# Sequence changes in a two-helix minibinder against ribonuclease VapC

The target was ribonuclease VapC from Gemmatimonadota.

Target sequence: MPGELFVDTSAWYPILDQKNPAHDAVVGPYRALLGQRRRLVTTNLVVVESHALLLRREGRRTALAALRGIDRSTDVVVHSTRELEVAARRDWLERYADQDLSLTDAVSFAVMRQRGIEEALTLDHHFAIAGFRVLPA

Starting binder sequence: SDDEEEAEELLRQMRYFAKKLRRLYRELAEQKRKFRKAKEEGDEEGAERAQAFINFIEMFIAIAKANFENALDRYEAL

A model of the two together, with the target as the first chain:
Amino acid sequence: MPGELFVDTSAWYPILDQKNPAHDAVVGPYRALLGQRRRLVTTNLVVVESHALLLRREGRRTALAALRGIDRSTDVVVHSTRELEVAARRDWLERYADQDLSLTDAVSFAVMRQRGIEEALTLDHHFAIAGFRVLPA
Amino acid sequence: SDDEEEAEELLRQMRYFAKKLRRLYRELAEQKRKFRKAKEEGDEEGAERAQAFINFIEMFIAIAKANFENALDRYEAL
């Protein structure tokens, strides 16, 4: 699937947290990608993680607005399956034993590999360690 | 006092989000004009790009409103 871009929790949260001093720096690359008409891909695990973080830190009203915004902005939400989680454990969690990878990260990597997605919008260095190109650079 | 400091911070947040909302509504109006012009000219790529920016700006408007309302609620509870 050429042209797809994966969006991680560590990008969603600063994009959606308008009080964050780094907000404008993260939003700039995102706006540029919208101009390129890239298809945005995430997972249900990333959506759940992002909503839970915003609910805890910003409250119900903001978290609900953010959830709706992710839904309108995302072209594909890949739902985790048993197959994806087995692949994530085998190919990432077990192989990168010296890294503190979450299951959410490992499923993201499995999704990216299965879909041929080479780039992620993320602030999480684990994406680069896993061999993916990280935006912003 | 702590209440006075919190009240000042909440008023700063309300002013910040009010300014952000004014900017976002101006940006929204601009993108809606671009969308209409692209549709009139048959520029499908331009229309799709403008629609993507509209969705993006509307998301930020909704969140800025929520943040303003949260700050207002906390201010009124002091």

Every structure and every binding outcome described here was computed from models, not measured, so each effect on binding is a prediction.

## E41D, A62D and E69L

The first variant made three substitutions in the binder. E41, on helix 1, had no steady contact with the target. A62, on helix 2, only grazed the target's A65. E69, further along helix 2, lay against the target's R61 and formed a salt bridge with it.

The sequence containing E41D, A62D and E69L was predicted to bind the target more tightly, and all three substitutions entered the baseline. D62 now formed a salt bridge with the target's R72. L69 gave up its charge pairing but still lay against R61, with a hydrogen bond from its backbone. The new pairing of opposite charges at D62 may have contributed, although the three changes were not separated.

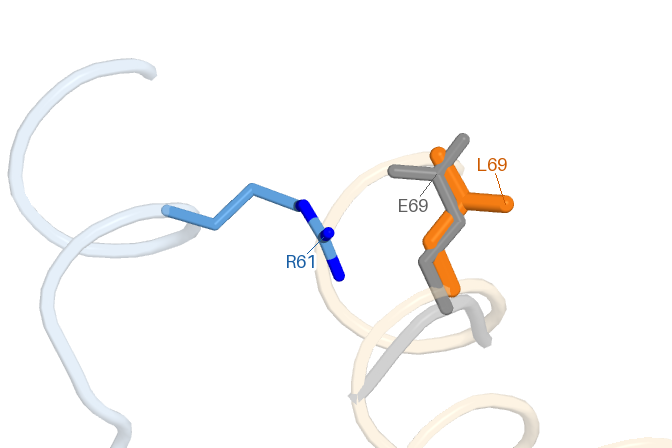
Close-up of E69L, with the old side chain in gray, the new one in orange and the target's R61 in blue. Dashes in these pictures mark polar contacts in a single prediction; the text follows the consensus of the predictions, so the two can differ.

## E45L, E48K and D73E

These substitutions altered three acidic residues on helix 2. E45 and E48 both touched the target's R37 and formed salt bridges with it, while D73 was paired with the target's R61.

Carrying E45L, E48K and D73E, the modelled complex with the target appeared about as stable as the baseline, which was left as it was. L45 and K48 kept only marginal contact with R37, whereas E73 preserved the salt bridge with R61. That last result is reasonable, since glutamate carries the same charge as aspartate. The binder's R23 also gained a salt bridge with the target's D24, which may have offset part of the loss at R37.

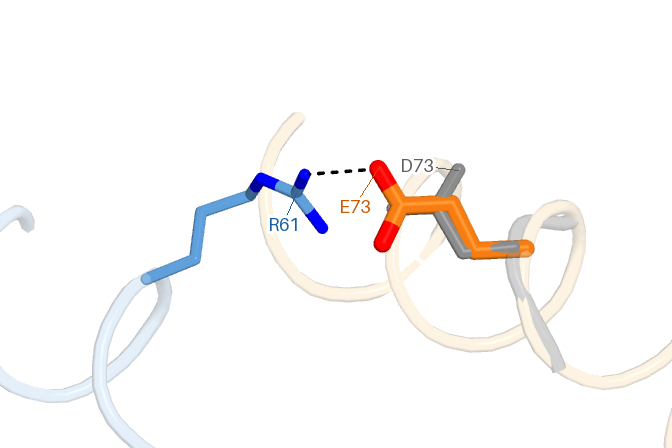
Close-up of D73E and the target's R61.

## K20L, D62M and I63V

K20, on helix 1, rested on the target's Q18. On helix 2, D62 held its salt bridge with R72, and I63 was in contact with the target's L16, Q18, A65 and A66.

Binder with K20L, D62M and I63V: a much weaker predicted hit than the baseline. None of the three was retained. The model did not place this variant reliably on the target, so its contacts could not explain the result, and the loss could not be assigned to any one substitution.

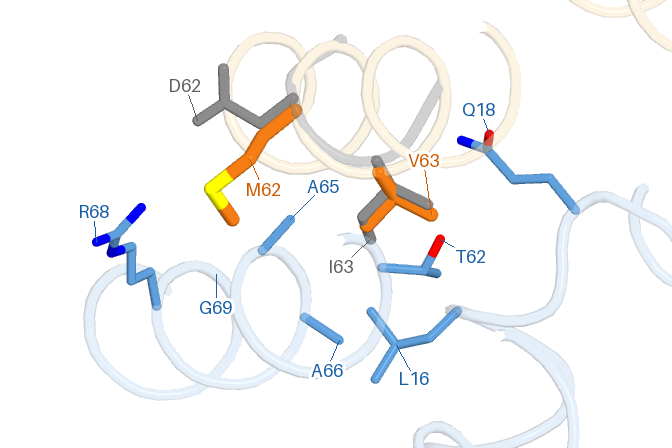
Close-up of I63V and D62M, with the variant laid onto the earlier design's pose, near the target's L16, Q18, T62, A65, A66, R68 and G69.

## E45D and A66P

Both positions lay on helix 2. E45 contacted R37 and was paired with it, and A66 sat against the target's R61 and T62.

It was E45D together with A66P that was being evaluated, and the resulting binder was predicted to be a far looser binder of the target than the baseline. Neither change was kept. No trustworthy placement was obtained. Proline tends to disrupt a helix when placed within it, which makes A66P the likelier cause, but E45D was not tested alone.

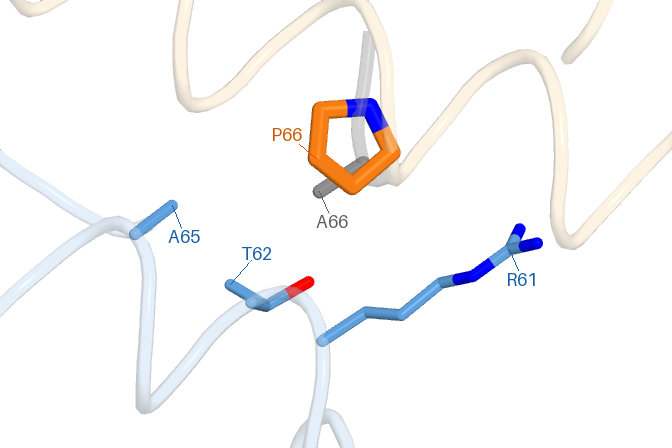
Close-up of A66P near the target's R61, T62 and A65.

## E45A and R49V

E45 was again in contact with R37 and joined to it by a salt bridge. R49, one turn further along helix 2, lay against the target's G35 and R37.

Predicted affinity class for E45A with R49V: improved. Both substitutions joined the baseline. A45 and V49 each still touched R37, although V49 no longer reached G35 and the salt bridge from position 45 was gone. One plausible reason is that R49V removed a positive charge from beside the positively charged R37. The contribution of E45A remained unresolved.

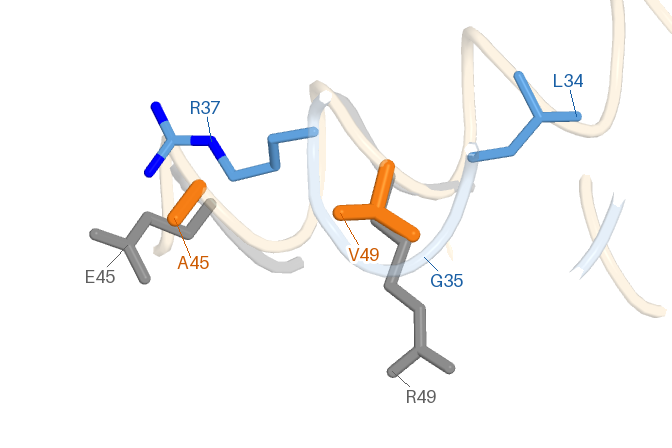
Close-up of R49V and E45A near the target's L34, G35 and R37.

## F60E

This variant carried a single substitution. F60, on helix 2, contacted the target's I15, H23 and V27, and its backbone formed a hydrogen bond to Q18.

The sequence containing F60E was predicted to bind the target much more tightly, and E60 became part of the baseline. The backbone hydrogen bond to Q18 persisted, and E60 formed a salt bridge with the target's R31 in place of the former nonpolar contacts. Nearby, the salt bridge between D62 and R72 was lost. The gain could be credited to this position, and it suggests that a slimmer, flexible side chain suited the site better than a bulky aromatic ring.

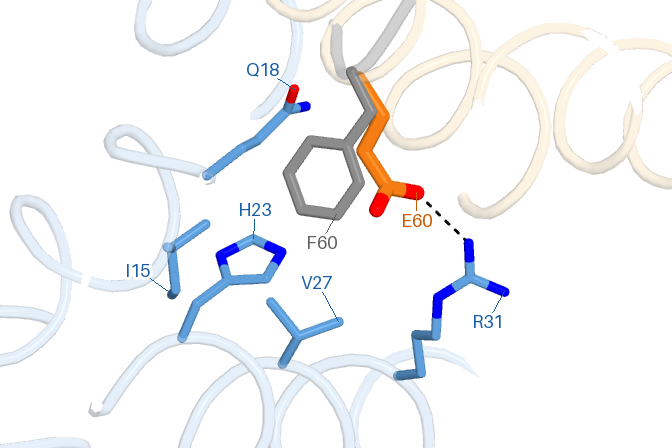
Close-up of F60E near the target's I15, Q18, H23, V27 and R31.

## E48W, A66N and N70W

All three substitutions fell on helix 2. E48 was paired with R37, and A66 rested on R61 and T62. N70 hydrogen-bonded to the backbone of the target's E58 and to R61 and T62, while also lying against R61.

Carrying E48W, A66N and N70W, the complex with the target appeared far less stable than the baseline in the prediction, and the baseline was kept. The model again gave no dependable placement. Tryptophan is much larger than asparagine, so N70W may have crowded a site suited to a compact polar group, but the other two changes could also have been responsible.

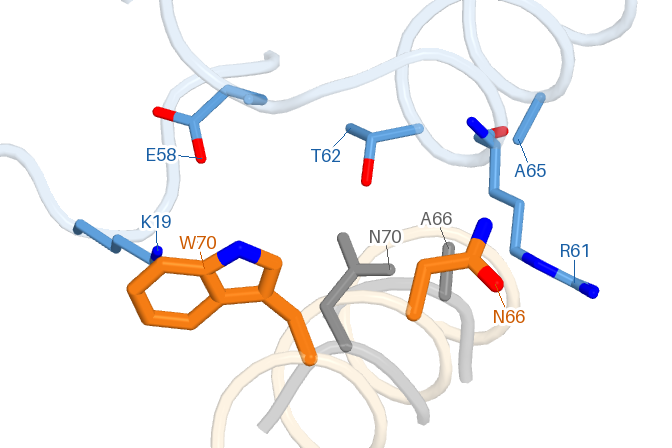
Close-up of A66N and N70W near the target's K19, E58, R61, T62 and A65.

## E8A

E8, on helix 1, had no steady contact with the target, and it was the only residue changed.

Binder with E8A: a predicted hit comparable to the baseline, which was not updated. A8 made no steady contact either. The backbone hydrogen bond from L69 to R61 disappeared from the model without a clear cost. The most likely reason for the small effect is that position 8 lay away from the interface.

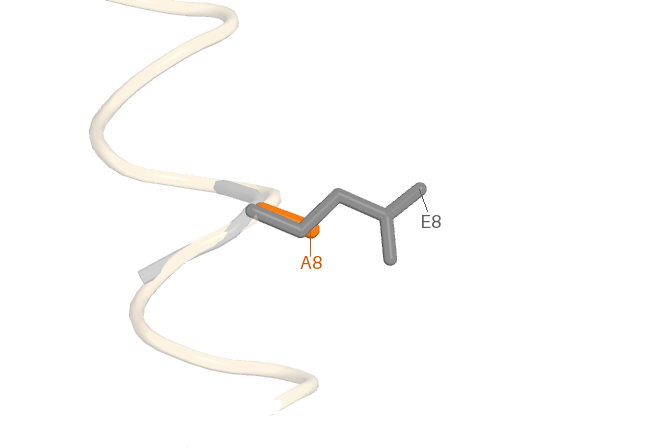
Close-up of E8A, with no target residue close enough to be drawn.

## D3L and I54V

D3, near the start of helix 1, and I54, on helix 2, both lacked steady contact with the target.

It was D3L with I54V that was being evaluated, and the resulting binder was predicted to be about as tight a binder of the target as the baseline. Neither was carried forward. L3 and V54 also stayed clear of the target, consistent with the lack of effect.

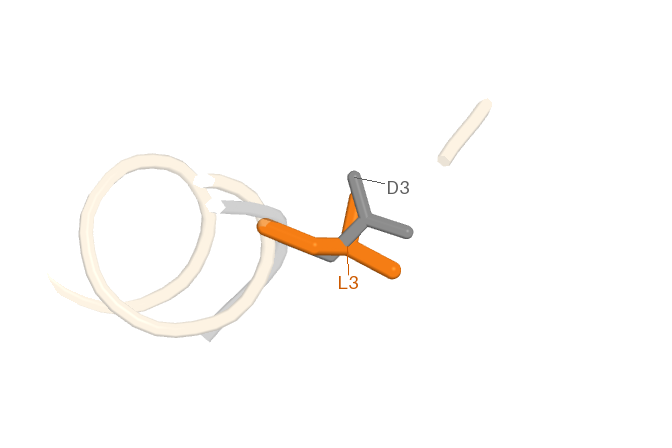
Close-up of D3L from the paired variant, with no target residue close enough to be drawn.

## D3L

D3L was then tested alone, on the same baseline, replacing an acidic residue that did not touch the target with a nonpolar one.

Predicted affinity class for D3L: essentially unaltered. The baseline stood. L3 found no steady partner on the target, so added nonpolar character at this position apparently had nothing to act on.

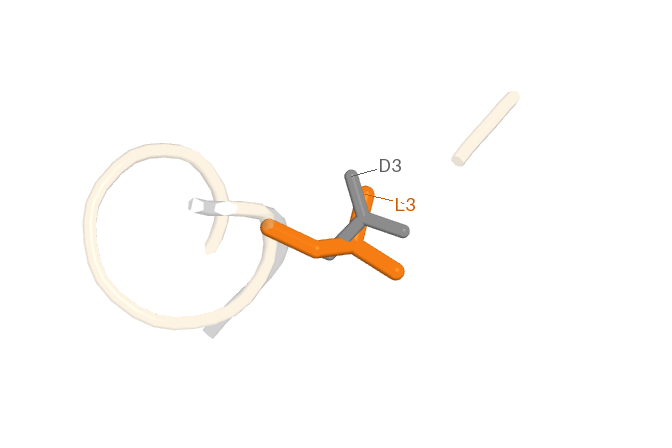
Close-up of D3L as a single substitution, with no target residue close enough to be drawn.

## Y16M and R23V

Both residues were on helix 1. Y16 made only slight contact with the target's Q18, and R23 lay close to R31, a residue of like charge.

The sequence containing Y16M and R23V was predicted to bind the target with roughly unchanged tightness, and neither substitution was adopted. M16 and V23 had no steady contacts. Removing the like charge near R31 might have been expected to help, but no net benefit appeared, perhaps because little contact existed at either position to begin with.

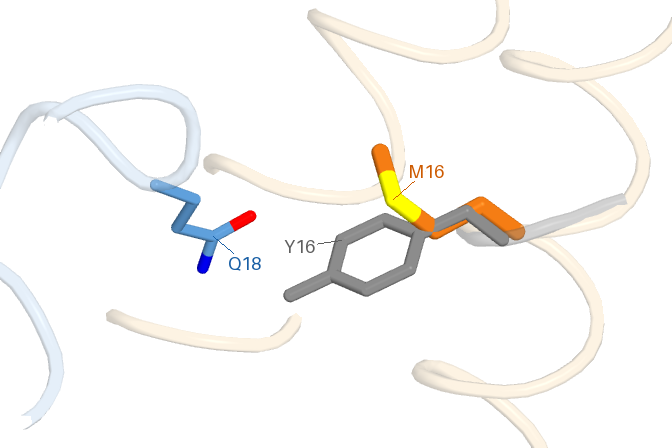
Close-up of Y16M near the target's Q18.

## F56L and L69P

F56, on helix 2, touched the target's I15, V27, Y30, R31 and L34. L69 lay against R61 and formed a backbone hydrogen bond to it.

Carrying F56L and L69P, the complex with the target appeared less stable than the baseline in the prediction, and the baseline was retained. L56 no longer reached I15 or V27, and P69 lost the backbone hydrogen bond while still touching R61. The salt bridges from E27 and E60 to R31 also vanished. Leucine's smaller side chain offers one explanation for the lost contacts at position 56, but the proline may have mattered as much or more.

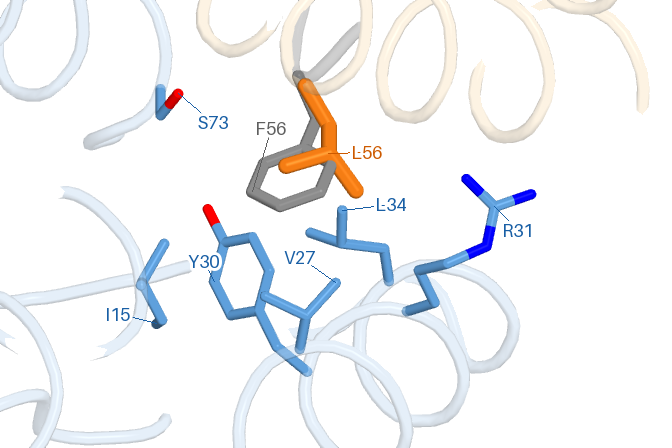
Close-up of F56L near the target's I15, V27, Y30, R31, L34 and S73.

## K20T, E60N and A66L

K20 rested on Q18 from helix 1. On helix 2, E60 formed its backbone hydrogen bond to Q18 and its salt bridge with R31, and A66 contacted R61 and T62.

Binder with K20T, E60N and A66L: a weaker predicted hit than the baseline, so all three were dropped. T20 had little contact with Q18. N60 hydrogen-bonded to Q18 through both backbone and side chain but lost the salt bridge, and L66 no longer touched T62. Asparagine is short and uncharged, so it could not replace glutamate's pairing with R31. How much that mattered relative to the other two changes was unclear.

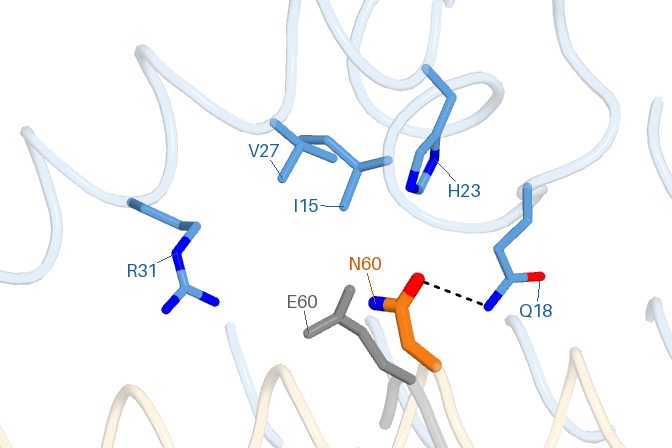
Close-up of E60N near the target's I15, Q18, H23, V27 and R31.

## L69M and N70H

These neighbors lay towards the end of helix 2. L69 contacted R61 and hydrogen-bonded to it through its backbone, while N70 hydrogen-bonded to the backbone of E58 and to R61 and T62.

It was L69M with N70H that was being evaluated, and the resulting binder was predicted to be a looser binder of the target than the baseline. Neither was kept. M69 still lay against R61 but without the backbone hydrogen bond, and H70 only skimmed E58 and R61. The loss of N70's hydrogen bonds is the likeliest reason, although the pair was not separated.

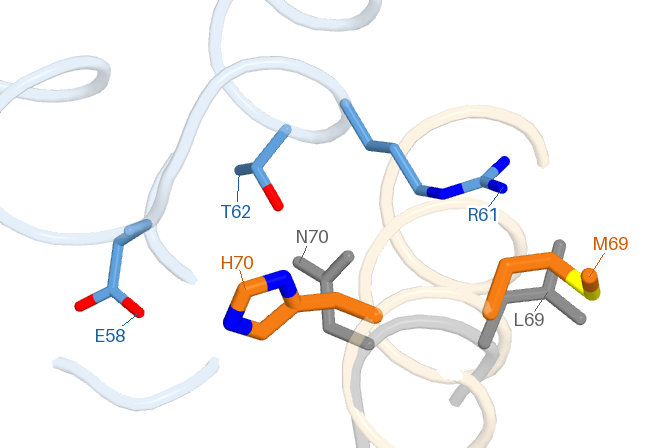
Close-up of N70H and L69M near the target's E58, R61 and T62.

## G46A and E60M

G46, on helix 2, had no steady contact with the target. E60 held its salt bridge with R31 and its backbone hydrogen bond to Q18.

Predicted affinity class for G46A with E60M: improved. Both substitutions were carried into the baseline. A46 still touched nothing steadily. M60 kept the backbone hydrogen bond and replaced the salt bridge with contact to I15, a match between nonpolar side chains that may explain the gain. Because alanine generally favors helices more than glycine does, G46A could also have contributed.

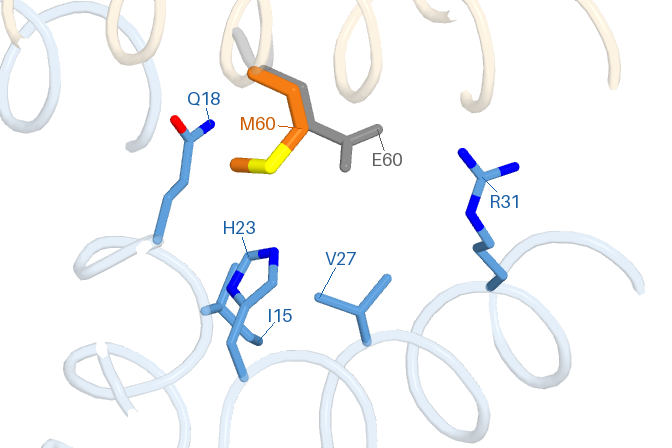
Close-up of E60M near the target's I15, Q18, H23, V27 and R31.

## E27G and L69F

E27, on helix 1, formed a salt bridge with R31. L69, on helix 2, lay against R61 with its backbone hydrogen bond in place.

The sequence containing E27G and L69F was predicted to bind the target with about the same tightness, and the baseline was not changed. G27 lost all steady contact. F69 still lay against R61 but without the backbone hydrogen bond. Phenylalanine is also nonpolar, which may be why position 69 tolerated it, though opposing effects of the two substitutions could not be excluded.

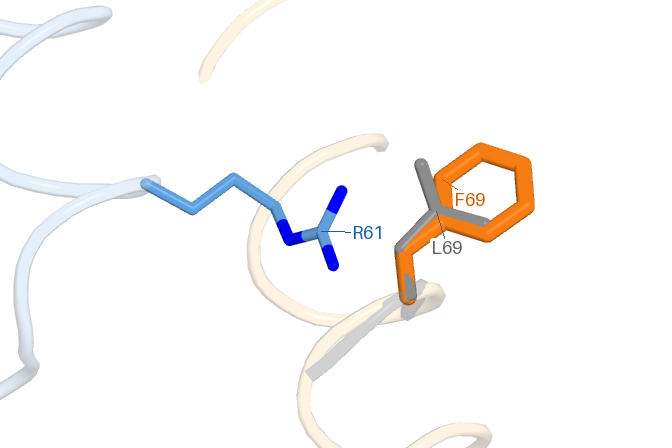
Close-up of L69F near the target's R61.

## The best design

The strongest predicted binder was the variant that introduced G46A and E60M. Relative to the starting sequence it carried E41D, E45A, G46A, R49V, F60M, A62D and E69L, and it was predicted to bind far more tightly than that sequence.

Final binder sequence: SDDEEEAEELLRQMRYFAKKLRRLYRELAEQKRKFRKAKEDGDEAAAEVAQAFINFIEMMIDIAKANFLNALDRYEAL

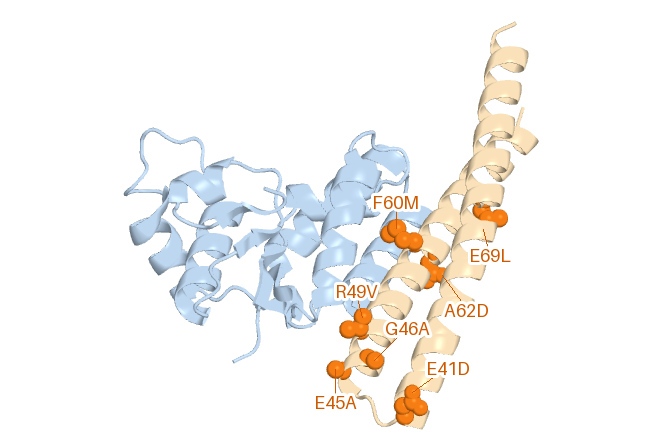
The whole final complex, with the target in pale blue, the binder in pale orange and the side chains that differ from the start shown as orange spheres.

## What this target favors in a binder

The predictions favored a binder whose second helix carried most of the interface. At its center, nonpolar side chains at F56, M59, M60 and I63 met the target's I15, L16, V27, L34 and nearby residues. Position 60 was the most informative: replacing phenylalanine with glutamate alone gave a large predicted gain, and methionine, introduced with G46A, did better still. A flexible side chain of moderate length therefore seems preferable there to a bulky ring or a short asparagine, although asparagine was tested only in company.

Near R37, the predictions favored small, uncharged residues at positions 45 and 49, as a pair. Near R61, position 69 appeared to suit a nonpolar side chain. Its backbone hydrogen bond seemed dispensable, since it was also absent from variants that held their predicted affinity.

Position 66 is best left small, and N70 is best left in place. Every replacement at either one appeared in a weaker predicted binder, but always alongside other changes. Acidic residues at 48, 62 and 73 complemented the target's arginines, yet no single salt bridge proved essential. Proline within helix 2 and large aromatic residues at position 70 are best avoided, while changes at positions away from the target, such as 3 and 8, offered little predicted return.